Side-chain changes in a minibinder against NADH dehydrogenase [ubiquinone] 1 alpha subcomplex assembly factor 3

Target sequence: MDMLGQTPAPSTSVDICSSDGFKLNSGVSIYDGNGVLLVGGEAFAWQPWGPELRLVNAKGQWEVSEEAFAVLDLLWPRPDLLILGLGPEMRPLSPAMRRYLGSLGLRVEVLDTRNAASQFNMLATERGVDEVAAALIPIGWREGIGANYD

Starting binder, 68 residues: SKEELKEEYKELEEEFIKEYNEAMREIFEIGREIGNDKEFMKESIKFLKELRKEMKEVLDELEELIEQ

The two are predicted to dock like this:
Amino acid sequence: MDMLGQTPAPSTSVDICSSDGFKLNSGVSIYDGNGVLLVGGEAFAWQPWGPELRLVNAKGQWEVSEEAFAVLDLLWPRPDLLILGLGPEMRPLSPAMRRYLGSLGLRVEVLDTRNAASQFNMLATERGVDEVAAALIPIGWREGIGANYD
Amino acid sequence: SKEELKEEYKELEEEFIKEYNEAMREIFEIGREIGNDKEFMKESIKFLKELRKEMKEVLDELEELIEQ
Repeated sequence: MDMLGQTPAPSTSVDICSSDGFKLNSGVSIYDGNGVLLVGGEAFAWQPWGPELRLVNAKGQWEVSEEAFAVLDLLWPRPDLLILGLGPEMRPLSPAMRRYLGSLGLRVEVLDTRNAASQFNMLATERGVDEVAAALIPIGWREGIGANYD
Repeated sequence: SKEELKEEYKELEEEFIKEYNEAMREIFEIGREIGNDKEFMKESIKFLKELRKEMKEVLDELEELIEQ
């Protein structure tokens, strides 16, 4: 059943990184402090944080639940590369996080979100949306607070 | 023949990938409509992983026939 009458998905790229979300070239907007997963030409609102609004562990490393990447785990076929945008600034991933993402067969490029969006746009154009995915935290993210200040 | 079996493998794999991805899209659309309830999403992920596993098992059986 086609609930929305959708045509084949267009290529999706990030037009704007805002403090509380993203605007995509398709006209789709992600708001309210949500991150975005960009997979196969589709965009999904993404909330990798728990209720405490934490993305960084006690050692200062980026680490979230493996469930945050469940959509990537489900892909068939999976992309070769994940571009991971960590918000306003990059940080090292925890060793556990790196091992988990590697276990999915993903190479991971870690960047701040603005650079991650730019690199995703370039690589998705070069390789196609089936070869590269992105997972992006809004540039307004603040640990413990989120990215939706209202 | 072996060439016929290889073509059947390719066709079946393509059909399974299409059917799997259609199922995933429909499930995620339902998820969005009901507010991305955590329990629904958890059960949906479990279902999709099992579906993919079963499809891949069929492909593995056909691949074994090719290798005979």

The site centered on target residues Asp73, Leu74, Leu75 and Trp76, where a helix ran into a loop, beside a hydrophobic patch formed by target Phe44 and Val71. The binder's two helices packed around Leu74 and Trp76, and its Tyr20, Asn21 and Arg52 hydrogen-bonded to the target backbone. All structures and binding outcomes here were predicted by computer, not measured. Each mutant was built on the best design so far, called the parent.

1. With methionine in place of Phe28, leucine in place of Asn36 and lysine in place of Arg52, predicted affinity was lost. Met28 kept target Phe44 but gave up Val71 and Leu74, Lys52 also lost target Leu74, and Leu36 found no steady partner. Thinner hydrophobic packing may have been responsible.

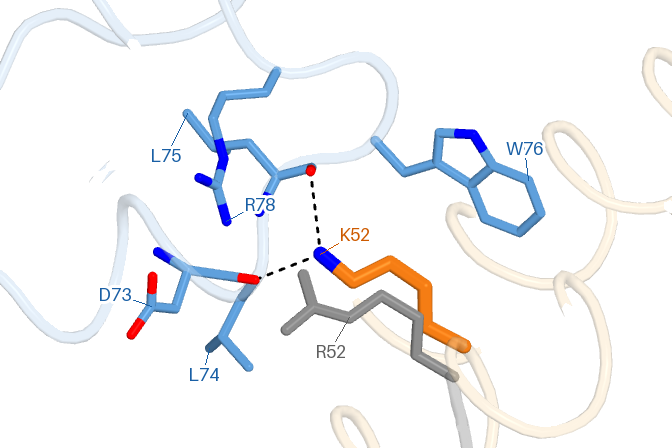
Lysine (orange) in place of binder Arg52 (gray), with target Asp73 to Trp76 and Arg78 (blue). These views use one predicted model apiece and draw its polar contacts as dashes; the text follows the consensus of the predictions, so the two can differ.

2. Lysine in place of Ile17, with tyrosine in place of both Arg25 and Leu59, was computed to be affinity-neutral. Tyr25 gained packing against target Glu42, Phe44 and Leu75, while Tyr59 lost target Trp76, which Lys17 still touched. Gain and loss may have canceled, and the parent was kept.

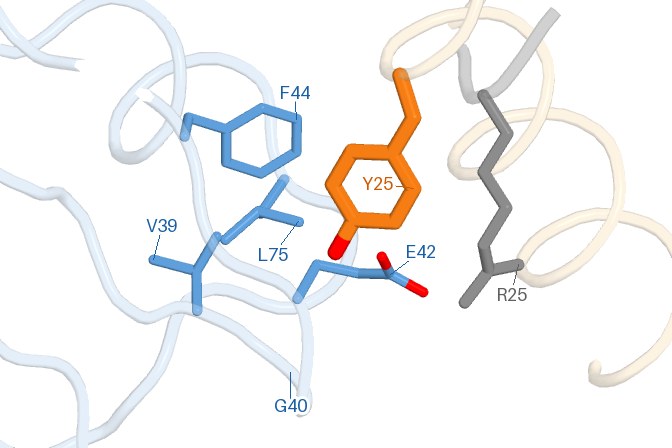
Tyrosine in place of binder Arg25, with target Glu42, Phe44 and Leu75.

3. Binding was modeled for leucine in place of Ile17, histidine in place of Phe28 and tyrosine in place of Leu48, which together hurt it. His28 hydrogen-bonded to the backbone of target Ala45 but lost Leu74; the other two kept their partners. The binder also shifted on the target, obscuring the cause.

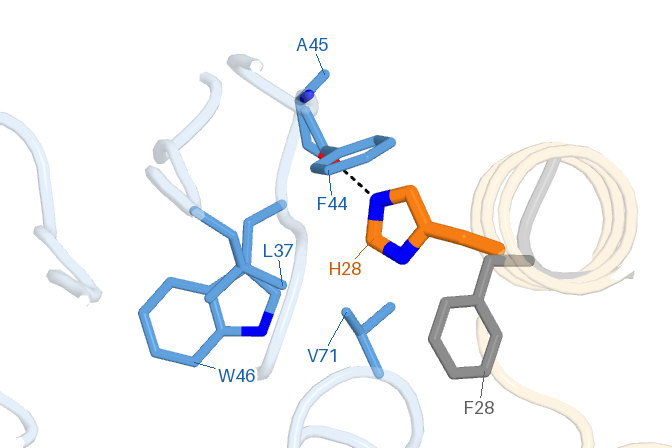
Histidine in place of binder Phe28, with target Phe44, Ala45 and Val71, the parent overlaid on the new pose.

4. Per the model, methionine in place of both Arg25 and Ile45, with leucine in place of Glu26, probably left recognition intact. Met45, on the second helix, reached target Ala70 as well as Leu74, but Met25 only grazed target Glu42 and Leu26 made no lasting contact. The changes were not retained.

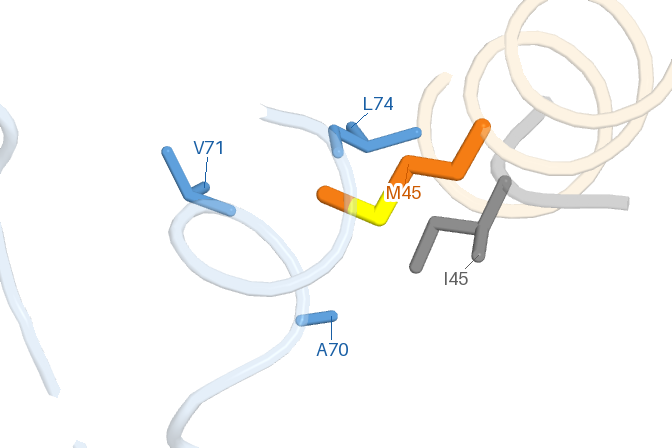
Methionine in place of binder Ile45, with target Ala70, Val71 and Leu74.

5. The changes were methionine in place of Phe28, glutamine in place of Arg32 and phenylalanine in place of Ile45, and the predicted hold was tighter. Phe45 spanned target Ala70 and Leu74, perhaps compensating as Met28 withdrew from that leucine. Gln32 made only glancing contacts, while binder Asn36 gained a hydrogen bond to target Gln47 and binder Met24 reached target Leu75. No single change could be credited, and this mutant became the parent.

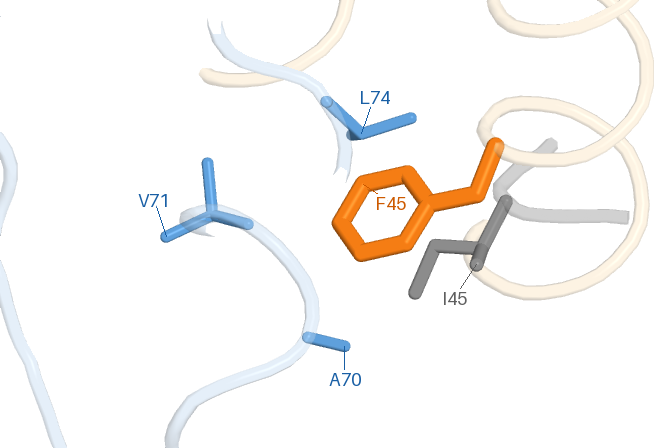
Phenylalanine in place of binder Ile45, with target Ala70, Val71 and Leu74.

6. With tyrosine in place of Ile17, methionine in place of Leu48 and aspartate in place of Arg52, much predicted affinity was lost. Arg52 had bonded to the backbone of target Asp73, Leu74 and Leu75. Aspartate, short and unable to donate hydrogen bonds to carbonyls, lost all these contacts, a likely cause. Met48 also eased away from target Leu74, though Tyr17 stayed on Trp76.

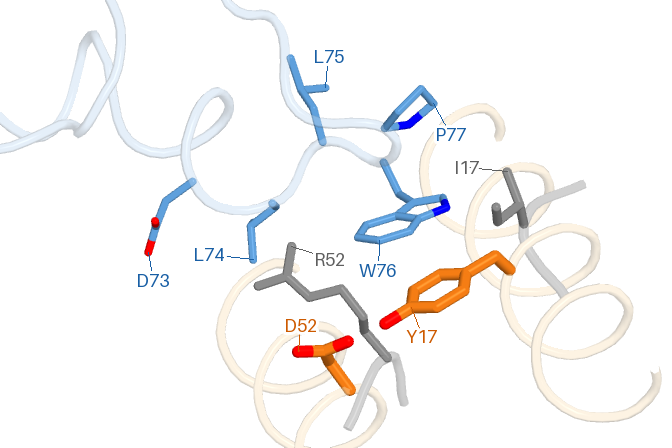
Aspartate and tyrosine in place of binder Arg52 and Ile17, with target Asp73 to Pro77.

7. Threonine in place of Lys49, leucine in place of Arg52 and phenylalanine in place of Lys56 were together predicted to be strongly affinity-reducing. Leu52 and Phe56 both lay against target Trp76, but the backbone bonds from position 52 and the salt bridge from Lys49 to target Asp73 were gone. Hydrophobic contact apparently could not replace them.

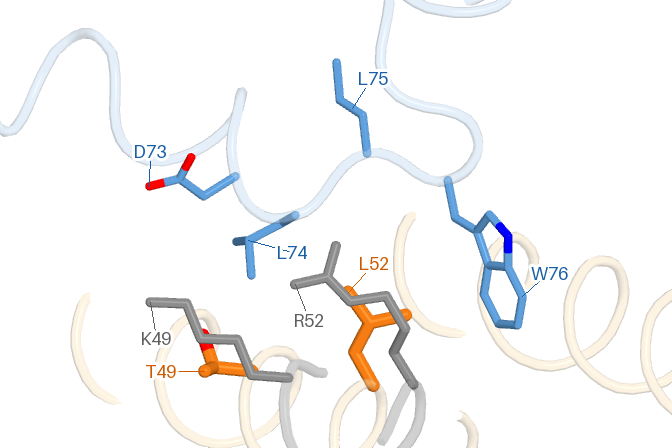
Leucine and threonine in place of binder Arg52 and Lys49, with target Asp73 to Trp76.

8. Binding was computed for lysine in place of both Arg25 and Leu48, with aspartate in place of Asn36, and it suffered badly. Lys25 preserved the parent's salt bridge to target Glu42, but Asp36 lost target Gln47 and Lys48 scarcely met target Leu74. A charge beside that hydrophobic side chain was plausibly costly.

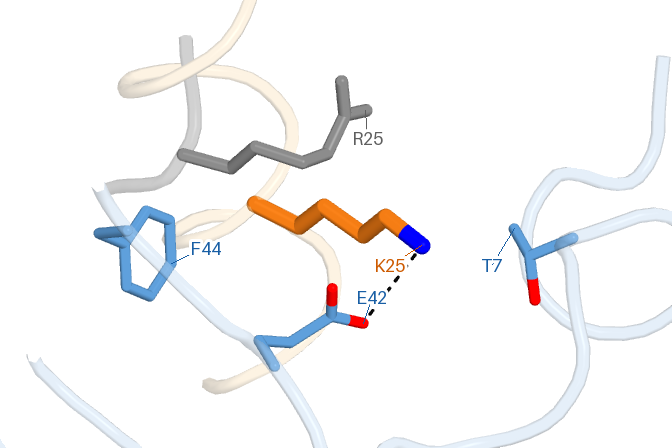
Lysine in place of binder Arg25, with target Thr7, Glu42 and Phe44.

9. Per the model, methionine in place of Tyr20, tryptophan in place of Met28 and phenylalanine in place of Lys56 probably impaired recognition severely. The mutant could not be placed reliably, so its contacts were unknown. Removing the bond from Tyr20 to the backbone of target Leu74, or crowding target Phe44 with tryptophan, might have contributed.

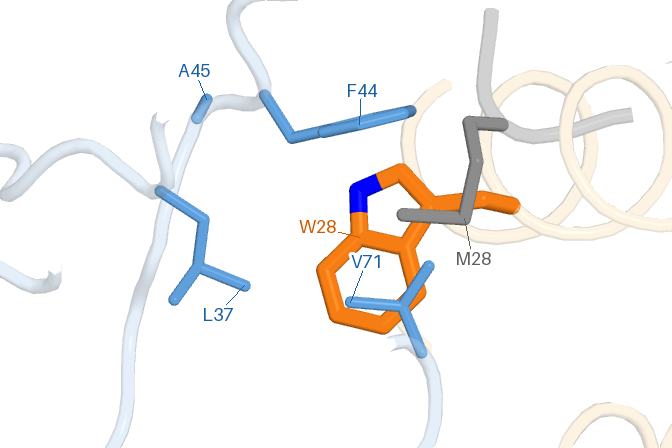
Tryptophan in place of binder Met28, with target Leu37, Phe44, Ala45 and Val71.

10. The changes were valine in place of Tyr20, tyrosine in place of Met24 and tryptophan in place of Met55, and the predicted hold was far looser. Again no trustworthy arrangement emerged to explain the result. The replaced residues had packed along target Leu74 to Trp76, and valine lacked both the reach and the hydroxyl of Tyr20.

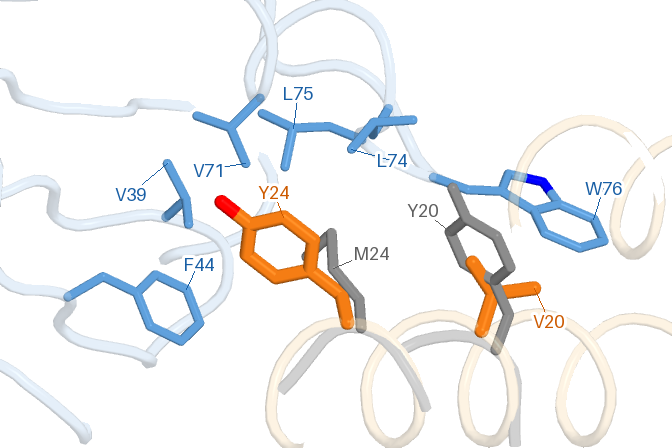
Tyrosine and valine in place of binder Met24 and Tyr20, overlaid on the parent's pose, with target Phe44, Val71 and Leu74 to Trp76.

11. In predicted binding, leucine in place of Asn21, serine in place of Phe45 and glutamine in place of Arg52 were a step backward. Leu21 traded a backbone bond to target Trp76 for packing on Glu42 and Phe44. Ser45 lost target Ala70, and Gln52 bonded only to target Leu74. The new packing apparently did not repay these losses.

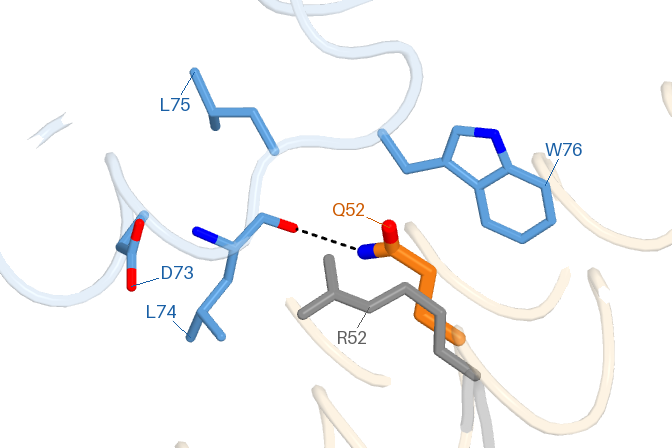
Glutamine in place of binder Arg52, with target Asp73 to Trp76.

12. With leucine in place of Met28, arginine in place of Gln32 and lysine in place of Arg52, predicted affinity fell sharply. Leu28 lost target Val71, while Arg32 reached target Gln47. Lys52 bonded to the backbone of target Asp73 and Leu74 but no longer Leu75, and ceased packing on Leu74. These modest differences did not explain so large a fall.

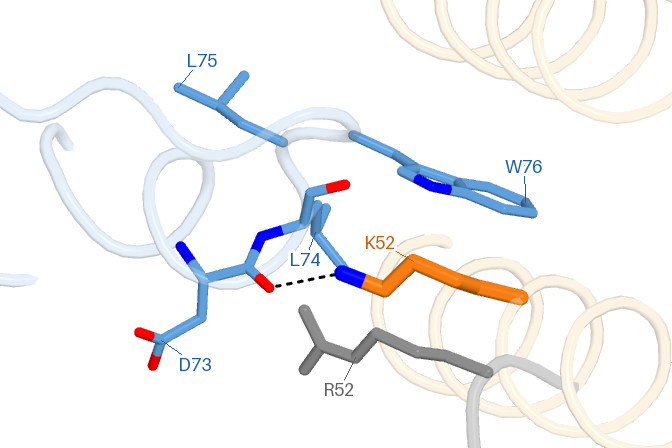
Lysine in place of binder Arg52, with target Asp73 to Trp76.

13. Leucine in place of both Arg25 and Lys49, with tyrosine in place of Phe45, was computed to be affinity-reducing. The leucines still packed on the target but gave up salt bridges to its Glu42 and Asp73. That loss may have outweighed the added contact of Tyr45 with target Val71.

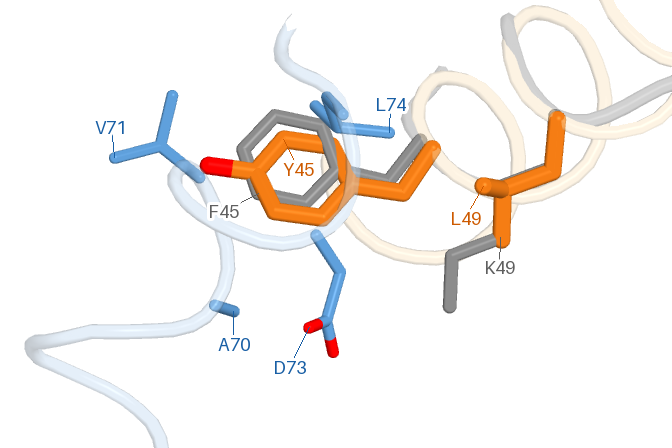
Tyrosine and leucine in place of binder Phe45 and Lys49, with target Ala70, Val71, Asp73 and Leu74.

14. Binding was modeled for leucine in place of Phe16, arginine in place of Gln32 and glutamine in place of Glu63, which together hurt it. Leu16 still met target Trp76, and the other two made little or no contact. The effect may have been indirect: binder Tyr20 and Met24 lost packing on target Leu74 and Leu75, respectively, and binder Arg25 lost its salt bridge.

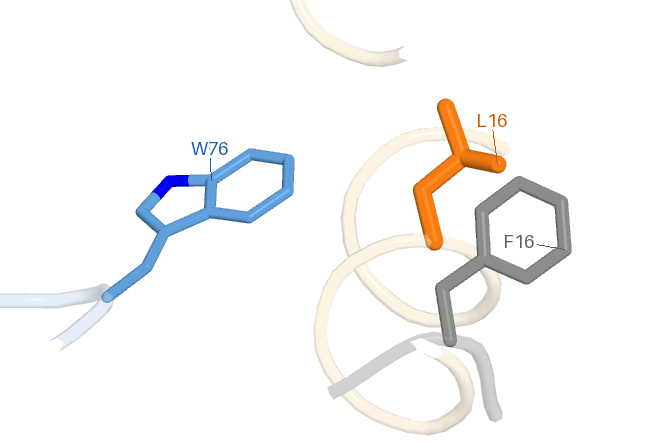
Leucine in place of binder Phe16, with target Trp76.

15. Per the model, leucine in place of Ile17, aspartate in place of Phe45 and arginine in place of Lys49 probably impaired recognition. Leu17 and Arg49 preserved the old contacts. Asp45 lost target Ala70 and only brushed Leu74, suggesting that a small, charged side chain suited this nonpolar surface poorly.

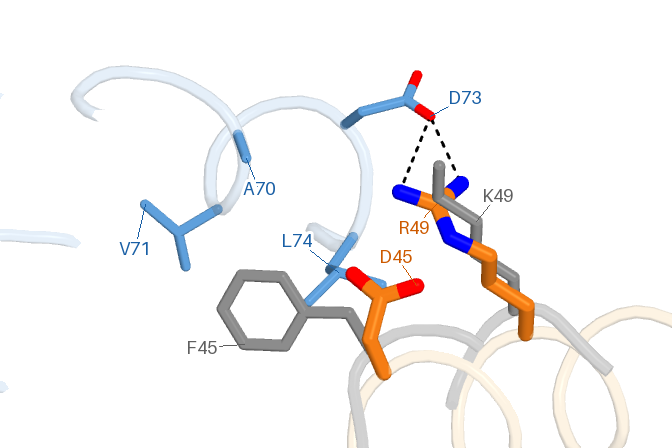
Arginine and aspartate in place of binder Lys49 and Phe45, with target Ala70, Val71, Asp73 and Leu74.

16. The changes were leucine in place of Phe16, phenylalanine in place of Tyr20 and tyrosine in place of Phe45, and the predicted hold was much looser. Leu16 kept target Trp76 and Tyr45 added target Val71. Phe20, lacking the hydroxyl, lost both its hydrogen bond and its packing with target Leu74, and binder Arg52 lost its bond to target Leu75. The missing hydroxyl was a likely cause, though the other two changes had also appeared in mutants predicted to bind less well.

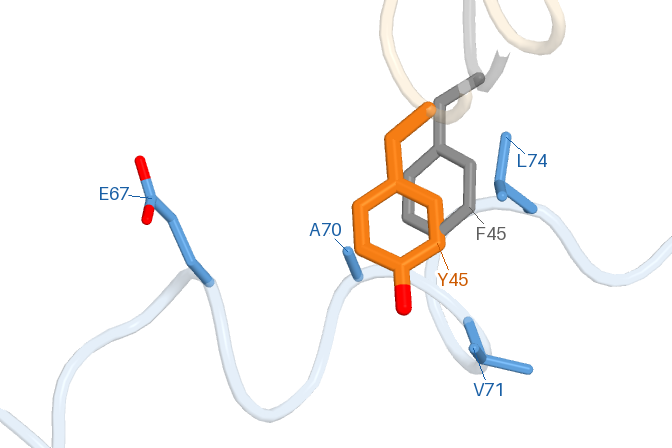
Tyrosine in place of binder Phe45, with target Glu67, Ala70, Val71 and Leu74.

17. In predicted binding, serine in place of Arg25, glutamine in place of Met28 and isoleucine in place of Phe45 were a long step backward. Ser25 and Gln28 let go of target Glu42, Phe44 and Val71, and Ile45 lost target Ala70. A new salt bridge from binder Arg52 to target Asp73 apparently could not offset the lost coverage.

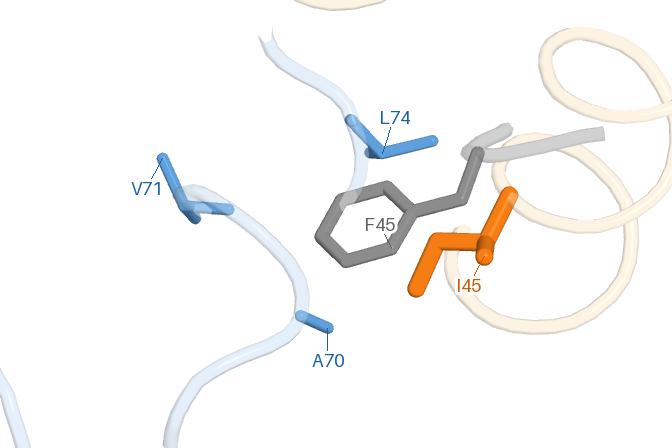
Isoleucine in place of binder Phe45, with target Ala70, Val71 and Leu74.

18. With phenylalanine in place of Met24, leucine in place of Asn36 and lysine in place of Arg52, predicted affinity was gained. Phe24 kept target Leu74 and Leu75 and added Phe44 and Val71. Leu36, in the binder's loop, traded a hydrogen bond for packing along target Ala45, Trp46 and Gln47. Lys52 lost target Leu74 but kept backbone bonds to Asp73 and Leu75. Leu36 and Lys52 had also appeared in the first mutant, so context probably mattered, perhaps because Phe24 now covered the hydrophobic patch. All three changes were kept.

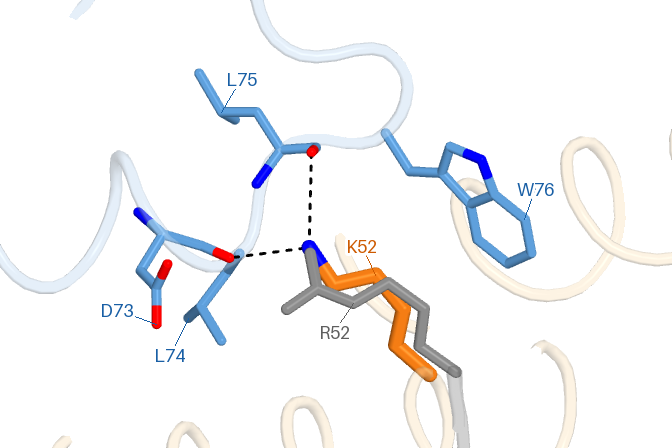
Lysine in place of binder Arg52, with target Asp73 to Trp76.

Mutant 18 was the best design overall and was predicted to bind far better than the starting binder. It carried Met28, Gln32 and Phe45 from mutant 5, together with Phe24, Leu36 and Lys52. In its confidently modeled interface, Gln32 also hydrogen-bonded to the backbone of target Ala45.

Final binder: SKEELKEEYKELEEEFIKEYNEAFREIMEIGQEIGLDKEFMKESFKFLKELKKEMKEVLDELEELIEQ

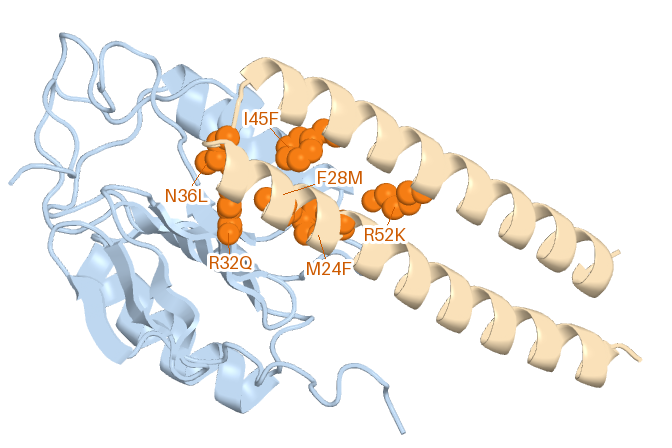
The final complex, with the target pale blue, the binder pale orange and side chains changed from the start as orange spheres.

The predictions favored a binder that enclosed target Leu74 and Trp76 while hydrogen-bonding to the nearby backbone. Binder Tyr20, Asn21 and a long, positively charged residue at position 52 supplied those bonds, with lysine serving in only one of the settings tried. Phenylalanines at binder positions 24 and 45, supported by Met28 and Leu48, covered target Phe44, Ala70, Val71 and Leu74. Binder Phe16, Ile17, Met55, Lys56 and Leu59 surrounded target Trp76. At the edges, binder Arg25 paired with target Glu42, and binder Gln32 and Leu36 lay along target Phe44 to Gln47.

Because changes always came in groups, preferences at single positions remained inferences. The predictions disfavored mutants that replaced binder Tyr20, put an acidic or uncharged residue at position 52, introduced a charge at 45 or 48, shrank the ring at 45 to a small side chain, or removed both salt bridges together.